Designing a nanobody against a Campylobacter Mrr domain protein

A site made of strand, helix and loop poses a mixed chemical problem. Exposed backbone needs hydrogen-bond partners, nonpolar side chains favor burial, and polar ones are costly to cover unless something replaces their water. Here the site belongs to a Campylobacter protein containing a type IV restriction endonuclease Mrr domain. Every structure and binding outcome below comes from computation, and none has been measured.

Target sequence: MVEYIISFGLGSILTSGYFYIEIKKLNKQKEQEKIEKEKYIEELKQANIDKGIKYEFQIGRHFKGLGYKVYMKGVKEGKKDMGIDIIAYKDKEVLLIQCKNSIYPLKQDLIRKFIGDCHMYEKENNKYLNNKIIKRVIVSNSNMDKGCELYFQQHKVECNFLQIKEN

Starting nanobody: QVQLVESGGGLVQAGGSLRLSCAASGSTFSKNTRGWYRQAPGKQRELVATITSGGRTDYADSVKGRFTISRDNAKNTVYLQMNSLKPEDTAVYYCRHLDYSKNYQWFYWGQGTQVTVSS

This is the structural model for those sequences.
């Protein structure tokens, strides 16, 4: 009787110790997988930021090639508070430019927000802009969807659109 | 580049008529929409009439039945025939040209022509 009780108790301790070790291994593996996933997500975020900045420089060079003097507002000011990435000057013309480097088609909401941001910028900078011809431009890697095309064609939109694919 | 030159504005008595013209020069797209807008002092610029390359027209409610938009593609010119003019039609009238495709939407404005309707 005692011998069987000791043997059974010892086997249960060893079995419990084995499962405890295996559970700790599984938890370590799970934690390592979580860390690697979070690192991958952060790397994707940084790559998207870098891709957006590269695109803004590409668009800046495009307008320089057309004879504009270009101010890289988004890059220089660190925040896109007003939704304007580039300001381009030529003669009496001032272009307020937003760059969108996305594989998804342009949507109306972005156009409305950008126009609003431009209005605020124009109001705050009226002293420097009151004798200029201001054009609002969205430059996108992607085309517009059908709803967005119809939105432009309603003739109430004071914004231009240009597709320029990323290099 | 597209340049727009408006003409035909002036002073007219209420009930009278005027015909505005807007000639486009430069490289234009085959698909384009032409339009007339107006801006009275202290008011926002408002749409008056539009015409597509296919000839489809649209009018603001305030001018329906009195104004007619038309285009001559050979002369690259858009017209606005304004009949039964009222003092509230007094404004600067602007021509607009919109070149468009799936990957390009670009509009141009004329410098404006004054229309004054005396009571």
């Amino acid at each position: 009787m005692v011998e069987y009780i000791i043997s059974f108790g010892l086997g249960s301790i060893l079995t419990s110790g084995y499962f405890y070790i295996e559970i700790k291994k599984l938890n370590k593996q799970k934690e390592q997988e979580k860390i690697e996933k979070e690192k991958y997500i952060e790397e994707l975020k940084q790559a998207n930021i870098d891709k957006g900045i590269k695109y803004e420089f590409q668009i800046g060079r495009h307008f320089k090639g057309l004879g504009y003097k270009v101010y890289m507002k988004g890059v220089k000011e660190g925040k896109k508070d007003m939704g304007i990435d580039i300001i381009a000057y030529k003669d009496k013309e001032v272009l307020l430019i937003q760059c969108k480097n996305s594989i998804y088609p342009l949507k109306q909401d972005l156009i409305r927000k950008f126009i609003g941001d431009c209005h605020m910028y124009e109001k705050e900078n009226n002293k420097y802009l009151n004798n200029k011809i201001i054009k609002r431009v969205i430059v996108s890697n992607s085309n517009m969807d059908k709803g967005c095309e119809l939105y432009f064609q309603q003739h109430k939109v004071e914004c231009n659109f240009l597709q320029i694919k990323e290099n | 580049q597209v340049q727009l030159v408006e003409s035909g504005g002036g002073l007219v008595q209420a009930g009278g008529s005027l015909r505005l013209s807007c000639a486009a020069s430069g490289s234009t797209f085959s698909k384009n929409t032409r339009g007339w807008y107006r801006q009275a002092p202290g008011k926002q610029r408002e749409l008056v009439a539009t015409i597509t390359s296919g000839g489809r027209t649209d009018y603001a409610d305030s001018v329906k039945g009195r104004f007619t938009i038309s285009r001559d593609n050979a002369k690259n010119t858009v017209y606005l025939q304004m009949n039964s003019l009222k003092p509230e039609d007094t404004a600067v009238y602007y021509c607009r040209h919109l070149d468009y495709s799936k990957n390009y939407q670009w509009f141009y404005w004329g410098q404006g022509t004054q229309v004054t309707v005396s009571s």

Numbering is sequential along each chain, with no antibody scheme. The binder ends at 119, and all target residues discussed have higher numbers.

At the start, the binder's third variable loop, CDR3, lies along a target strand. Binder N103 and Q105 pair backbone to backbone with target Q163 and F161, and the backbone of binder F107 bonds to target N160. Binder T33, Y37, L47 and T50 gather around H155 in a target loop. Each step alters the working design, the best so far.

Step 1 is T33I in CDR1, and by the model the nanobody becomes far more likely to bind. Threonine lies against target H155, whereas isoleucine rests on the helix residue Q153. Binder L98 also reaches Q153, and K102 gains a backbone hydrogen bond with target M144, while T50 leaves H155 and R96 loses its bond to the V157 backbone. The larger, nonpolar side chain may seat the binder better against the helix. T33I is carried forward.

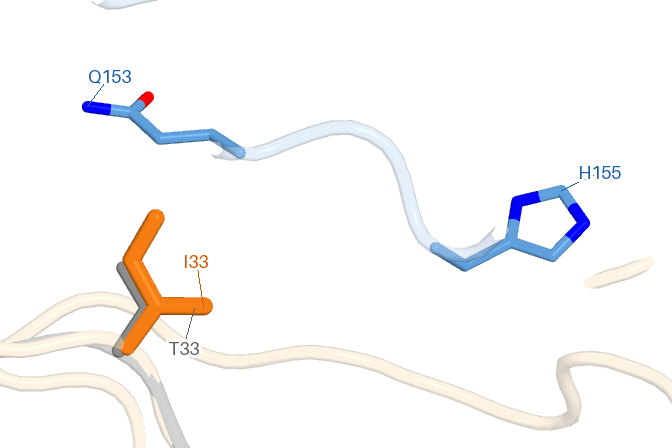
T33I beside target Q153 and H155, with the old side chain gray, the new one orange and target residues blue. In every panel, a dashed line is a polar contact in that particular model; the text counts only contacts that most of the models share.

Step 2, Y100G+F107L in CDR3, makes predicted binding far less likely. Y100 grazes target Q153, and F107 covers E158, C159 and N160. With both rings gone, the model cannot place the binder reliably. Lost packing or glycine's flexibility could be responsible, and the pair is dropped.

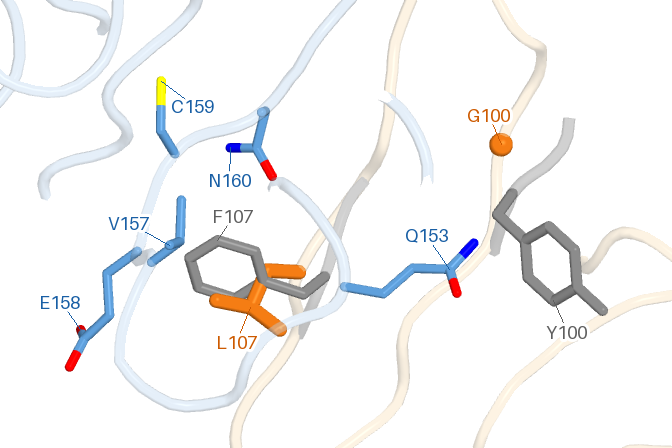
Y100G+F107L laid onto the earlier pose, near target Q153 and V157 to N160.

Step 3 tries D58N in CDR2, leaving the modelled chance of binding about the same. Neither the acid nor the amide keeps contact with the target, so this charge appears to matter little. D58 stays.

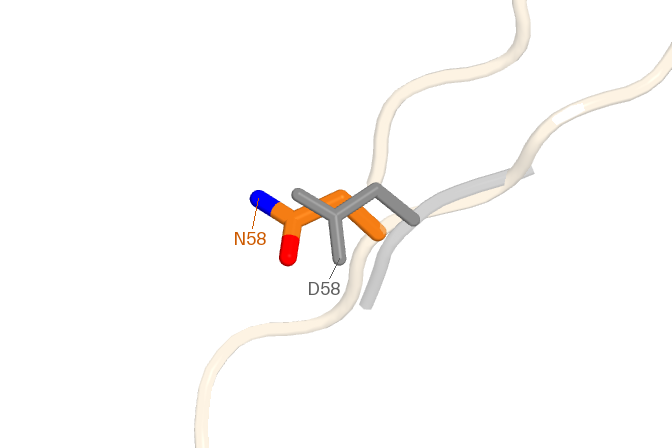
D58N, with no target residue close enough to be drawn.

In step 4, the CDR3 pair S101D+Y108P is far less likely to bind, by the model. S101 only brushes target M144 and E149, as Y108 does K135, yet the variant has no dependable pose and is set aside. Aspartate might repel E149, or proline might distort the neighboring backbone.

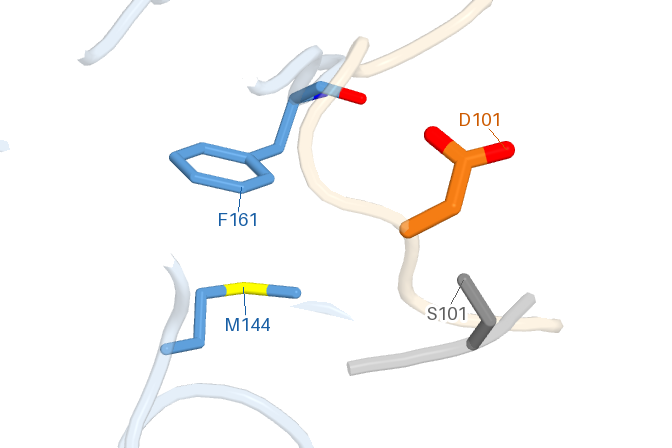
S101D laid onto the earlier pose, with target M144 and F161.

Step 5 brings W106F+F107Y, and the predicted likelihood of binding falls sharply. In the working design, which stands, W106 spans target strand residues K135, V137 and N160, and F107 lies along E158 to N160. The edits shrink one ring and add a hydroxyl to the other. Although both remain aromatic, no reliable complex emerges.

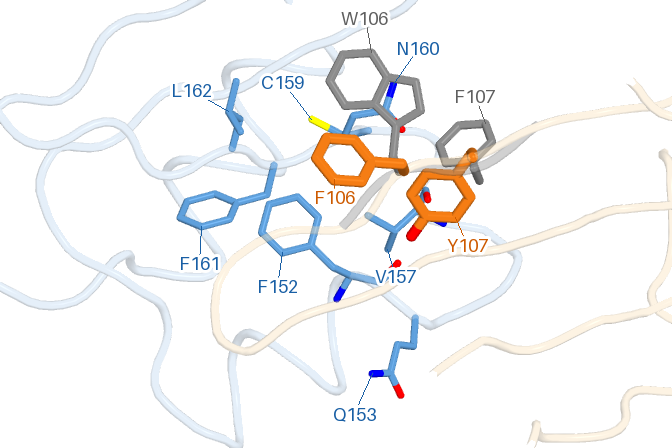
W106F+F107Y laid onto the earlier pose, with target residues including V157, N160 and L162.

With L98F in CDR3, step 6 yields a design the model finds far less likely to bind. Leucine contacts target Q153. Phenylalanine adds F152, and the binder's T50 and R96 contacts lost in step 1 return. These gains do not explain the outcome, but they show that more contact need not mean a better design. L98 stays.

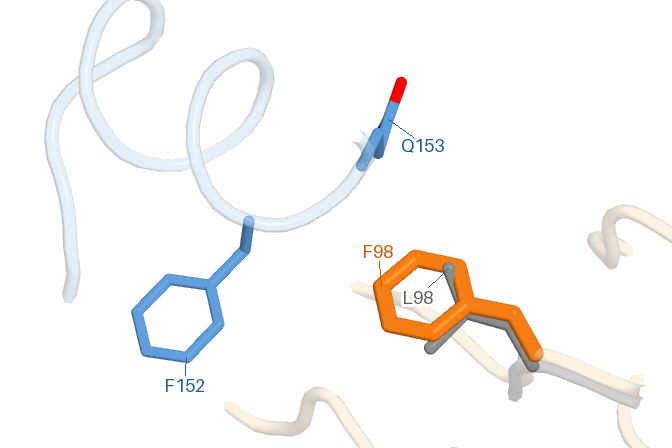
L98F beside target F152 and Q153.

Step 7, I33V, leaves binding far less likely in the model. Valine is one carbon shorter and loses isoleucine's contact with target Q153 without finding another. Since threonine also fares worse, reach seems to matter here, beyond nonpolar character alone. I33 is retained.

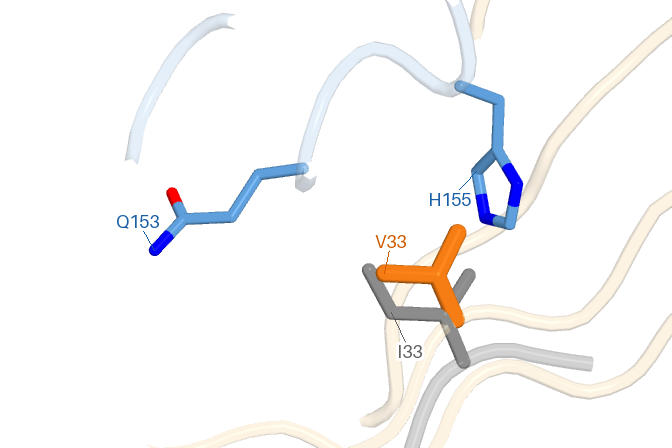
I33V beside target Q153 and H155.

Step 8 combines Y104H+F107Y, and the model judges binding much less likely. Y104 normally rests on target L162 and F107 on E158 to N160, but the variant cannot be placed with confidence and is discarded. Histidine may be too small and polar a partner for leucine. F107Y is shared with step 5, which makes it suspect without isolating it.

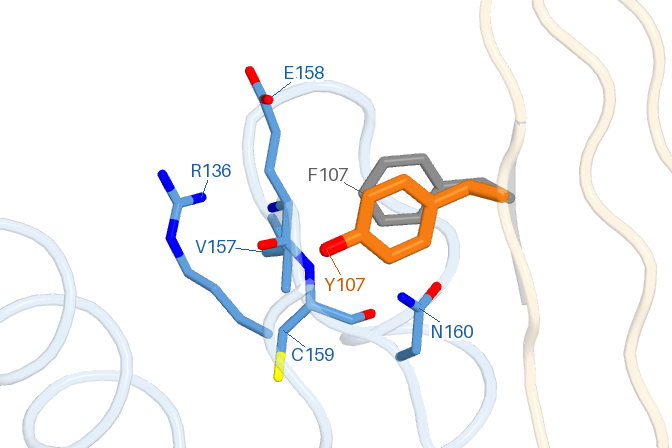
F107Y laid onto the earlier pose, near target R136 and V157 to N160.

Step 9 makes Y100N alone, and binding is predicted to be far less likely. Tyrosine's touch on target Q153 is light, too light to explain why the asparagine variant has no settled pose. The ring may support the shape of CDR3, which would also fit the glycine variant in step 2. Y100 stays.

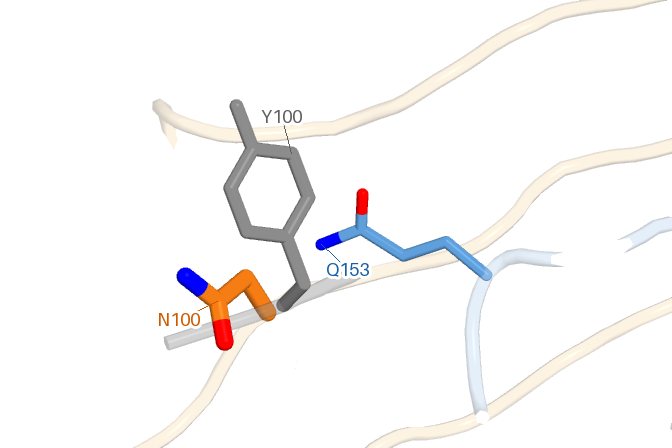
Y100N laid onto the earlier pose, beside target Q153.

Step 10 is F107I, which is more likely to bind, by the model. Isoleucine gives up the ring's packing on target C159 and N160 but keeps the E158 contact and the backbone bond to N160. Binder R96 now forms a salt bridge with E158. Isoleucine branches next to the backbone and favors extended strands, so it may steady this segment while letting the charges meet. The working design becomes T33I+F107I.

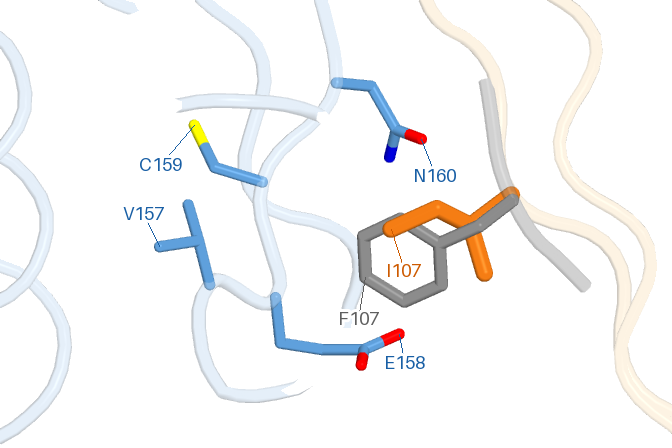
F107I beside target V157, E158, C159 and N160.

Step 11, T28I+Q105N, raises the modelled likelihood of binding. Position 28 in CDR1 has no lasting target contact before or after. At 105, the shorter amide lets go of target M144 while keeping F152, F161 and the backbone pairing. Asparagine may fit more neatly, though this step cannot divide the credit. Both edits join the working design.

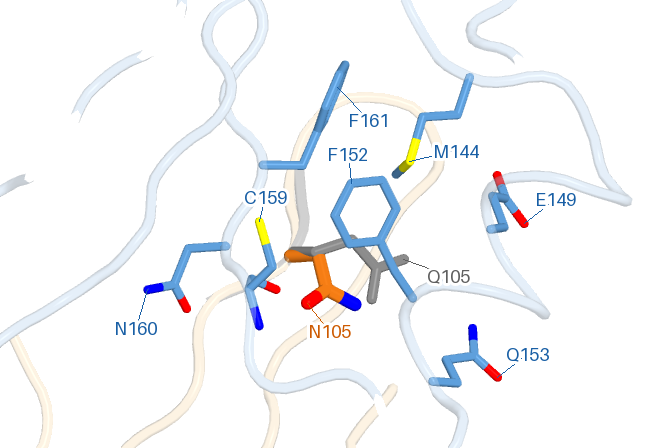
Q105N among target residues including M144, F152 and F161.

In step 12, S101V+Y108F is computed to be far less likely to bind. Each edit removes a hydroxyl at the rim, where S101 skims target M144 and E149 and Y108 skims K135. Such faint contacts do not account for the loss of a reliable pose. Neither edit is kept.

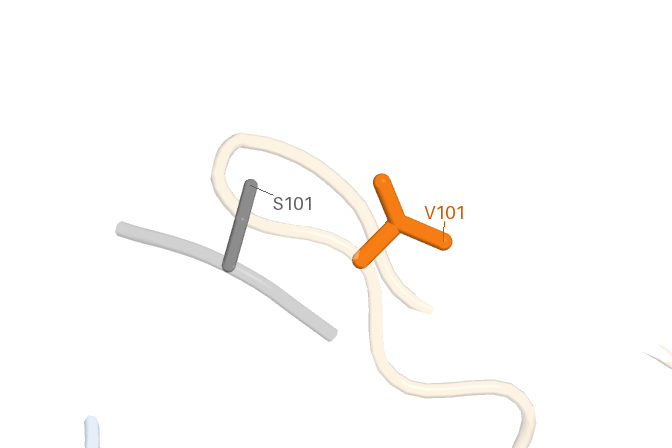
S101V, with no target residue near enough to be drawn.

Step 13 introduces K102E+I107L, and the chance of binding drops steeply in the model. K102 lies against target N143, with backbone bonds to M144 and E149, while I107 holds E158 and N160. The variant finds no convincing placement and is dropped. Glutamate may repel E149, and leucine lacks isoleucine's branch beside the backbone, so either could contribute.

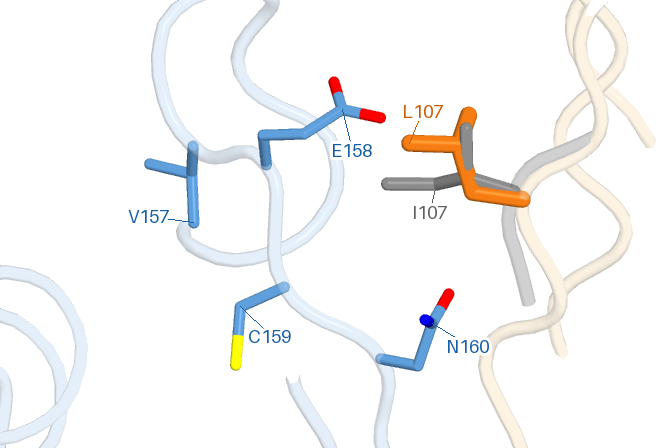
I107L laid onto the earlier pose, along target V157 to N160.

For step 14, N105T+W106S, the model finds binding far less likely. N105 sits on target F152 and F161, and W106 covers K135, V137 and N160. Serine cannot supply tryptophan's broad surface, a plausible reason that no firm pose results, though threonine may also fit poorly. The working design is unchanged.

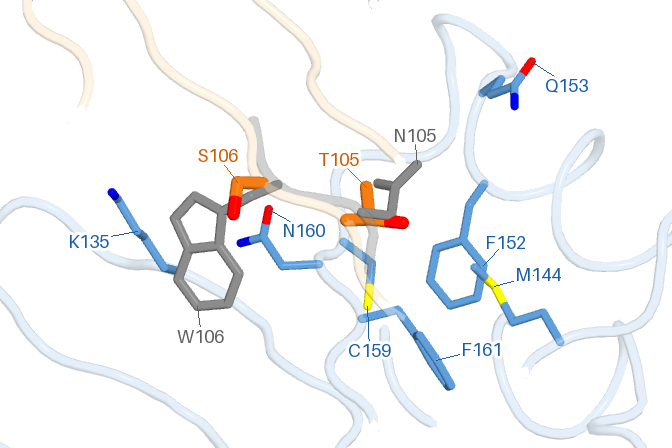
N105T+W106S laid onto the earlier pose, with target residues including K135, F152, N160 and F161.

Step 15 restores two starting residues with N105Q+I107F, and predicted binding becomes far less likely. Q105 regains target M144, and F107 regains its packing on C159 and N160. Target E158, however, loses its salt bridge with binder R96, along with a hydrogen bond and packing from framework W109. Engaging E158 seems worth more than the recovered contacts. I28 is still present, so it cannot sustain the gains by itself. N105 and I107 remain.

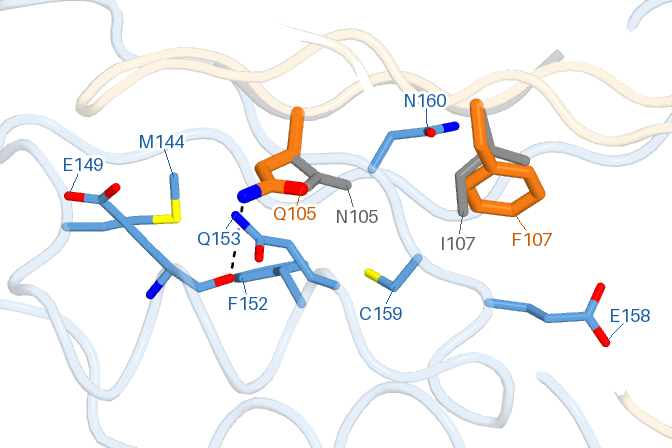
N105Q+I107F with target residues including M144, E158, C159 and N160.

Step 16, Y108S, is about as likely to bind as the working design, by the model. Serine loses tyrosine's glancing contact with target K135, which suggests the ring is dispensable. The edit is not carried forward.

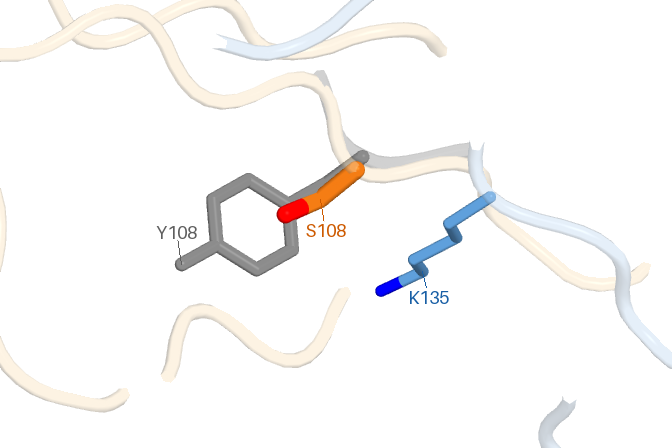
Y108S beside target K135.

Step 17 tests L98N, and the model rates binding less likely. Leucine's packing on target Q153 gives way to faint contact with F152 and Q153. Taken with L98F, this suggests a place for a nonpolar side chain of moderate size, and leucine stays.

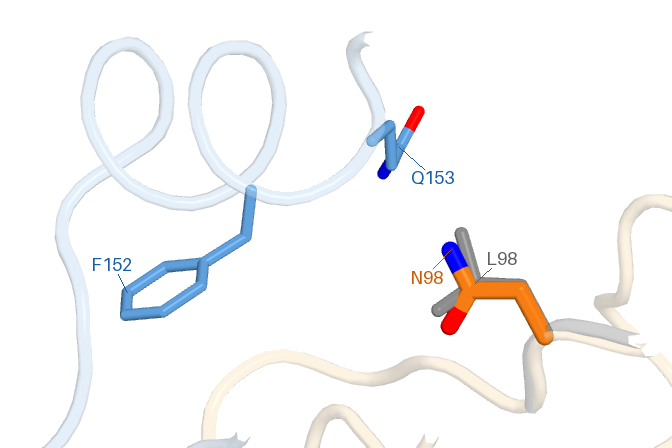
L98N beside target F152 and Q153.

Step 18, S101H+K102F, lowers the predicted likelihood of binding. H101 still grazes target M144 but no longer E149. F102 keeps the N143 contact and the backbone pairing with M144 but lacks the bond to E149, and binder W109 stops packing against E158. Weaker engagement of these two target acids may explain the decline. The pair is left out.

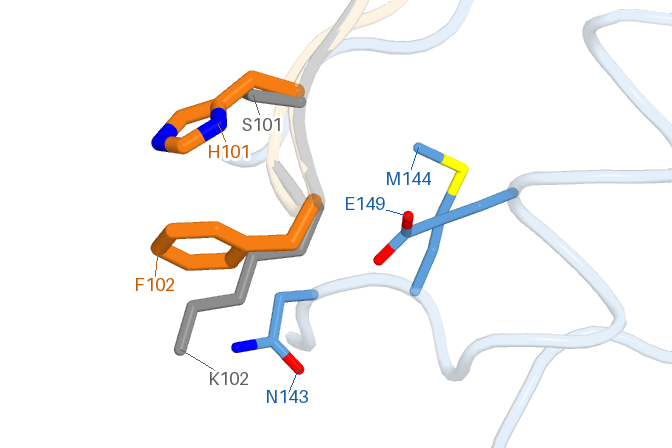
S101H+K102F near target N143, M144 and E149.

The best design overall is T28I+T33I+Q105N+F107I. By the model it is far more likely to bind than the starting nanobody, and its interface is predicted with confidence.

Final nanobody: QVQLVESGGGLVQAGGSLRLSCAASGSIFSKNIRGWYRQAPGKQRELVATITSGGRTDYADSVKGRFTISRDNAKNTVYLQMNSLKPEDTAVYYCRHLDYSKNYNWIYWGQGTQVTVSS

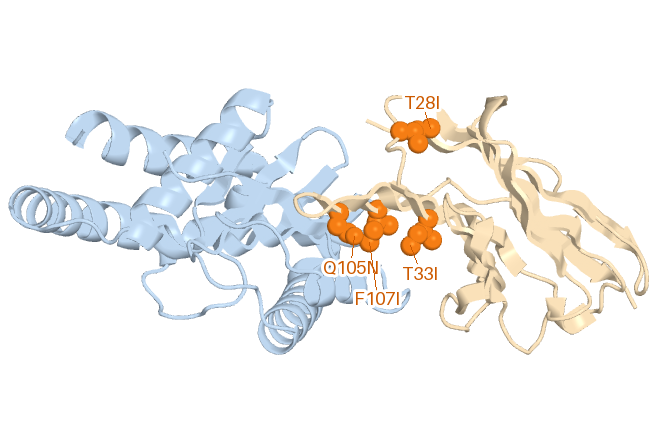
The whole final complex, with the target pale blue, the binder pale orange and side chains that differ from the start as orange spheres.

For this target, the predictions favor a CDR3 whose backbone bonds to target M144, Q163, F161 and N160 through binder positions 102, 103, 105 and 107. They favor compact side chains along that strand: isoleucine at 107 and, less certainly, asparagine at 105, with binder R96 and W109 engaging target E158. Aromatic Y104 and W106 cover target L162 and V137, while framework Y37 and L47 hold H155. Around target Q153, the preferred binder residues are isoleucine at 33, leucine at 98 and tyrosine at 100.

The predictions argue against shortening 33, putting phenylalanine or asparagine at 98, and removing the ring at 100. On the weaker evidence of paired edits, they also discourage acids at 101 or 102, smaller residues at 104 or 106, and leucine or tyrosine at 107. Positions 58 and 108 each tolerate a change without benefit. Overall, they favor side chains sized to their place over those that simply touch more of the target.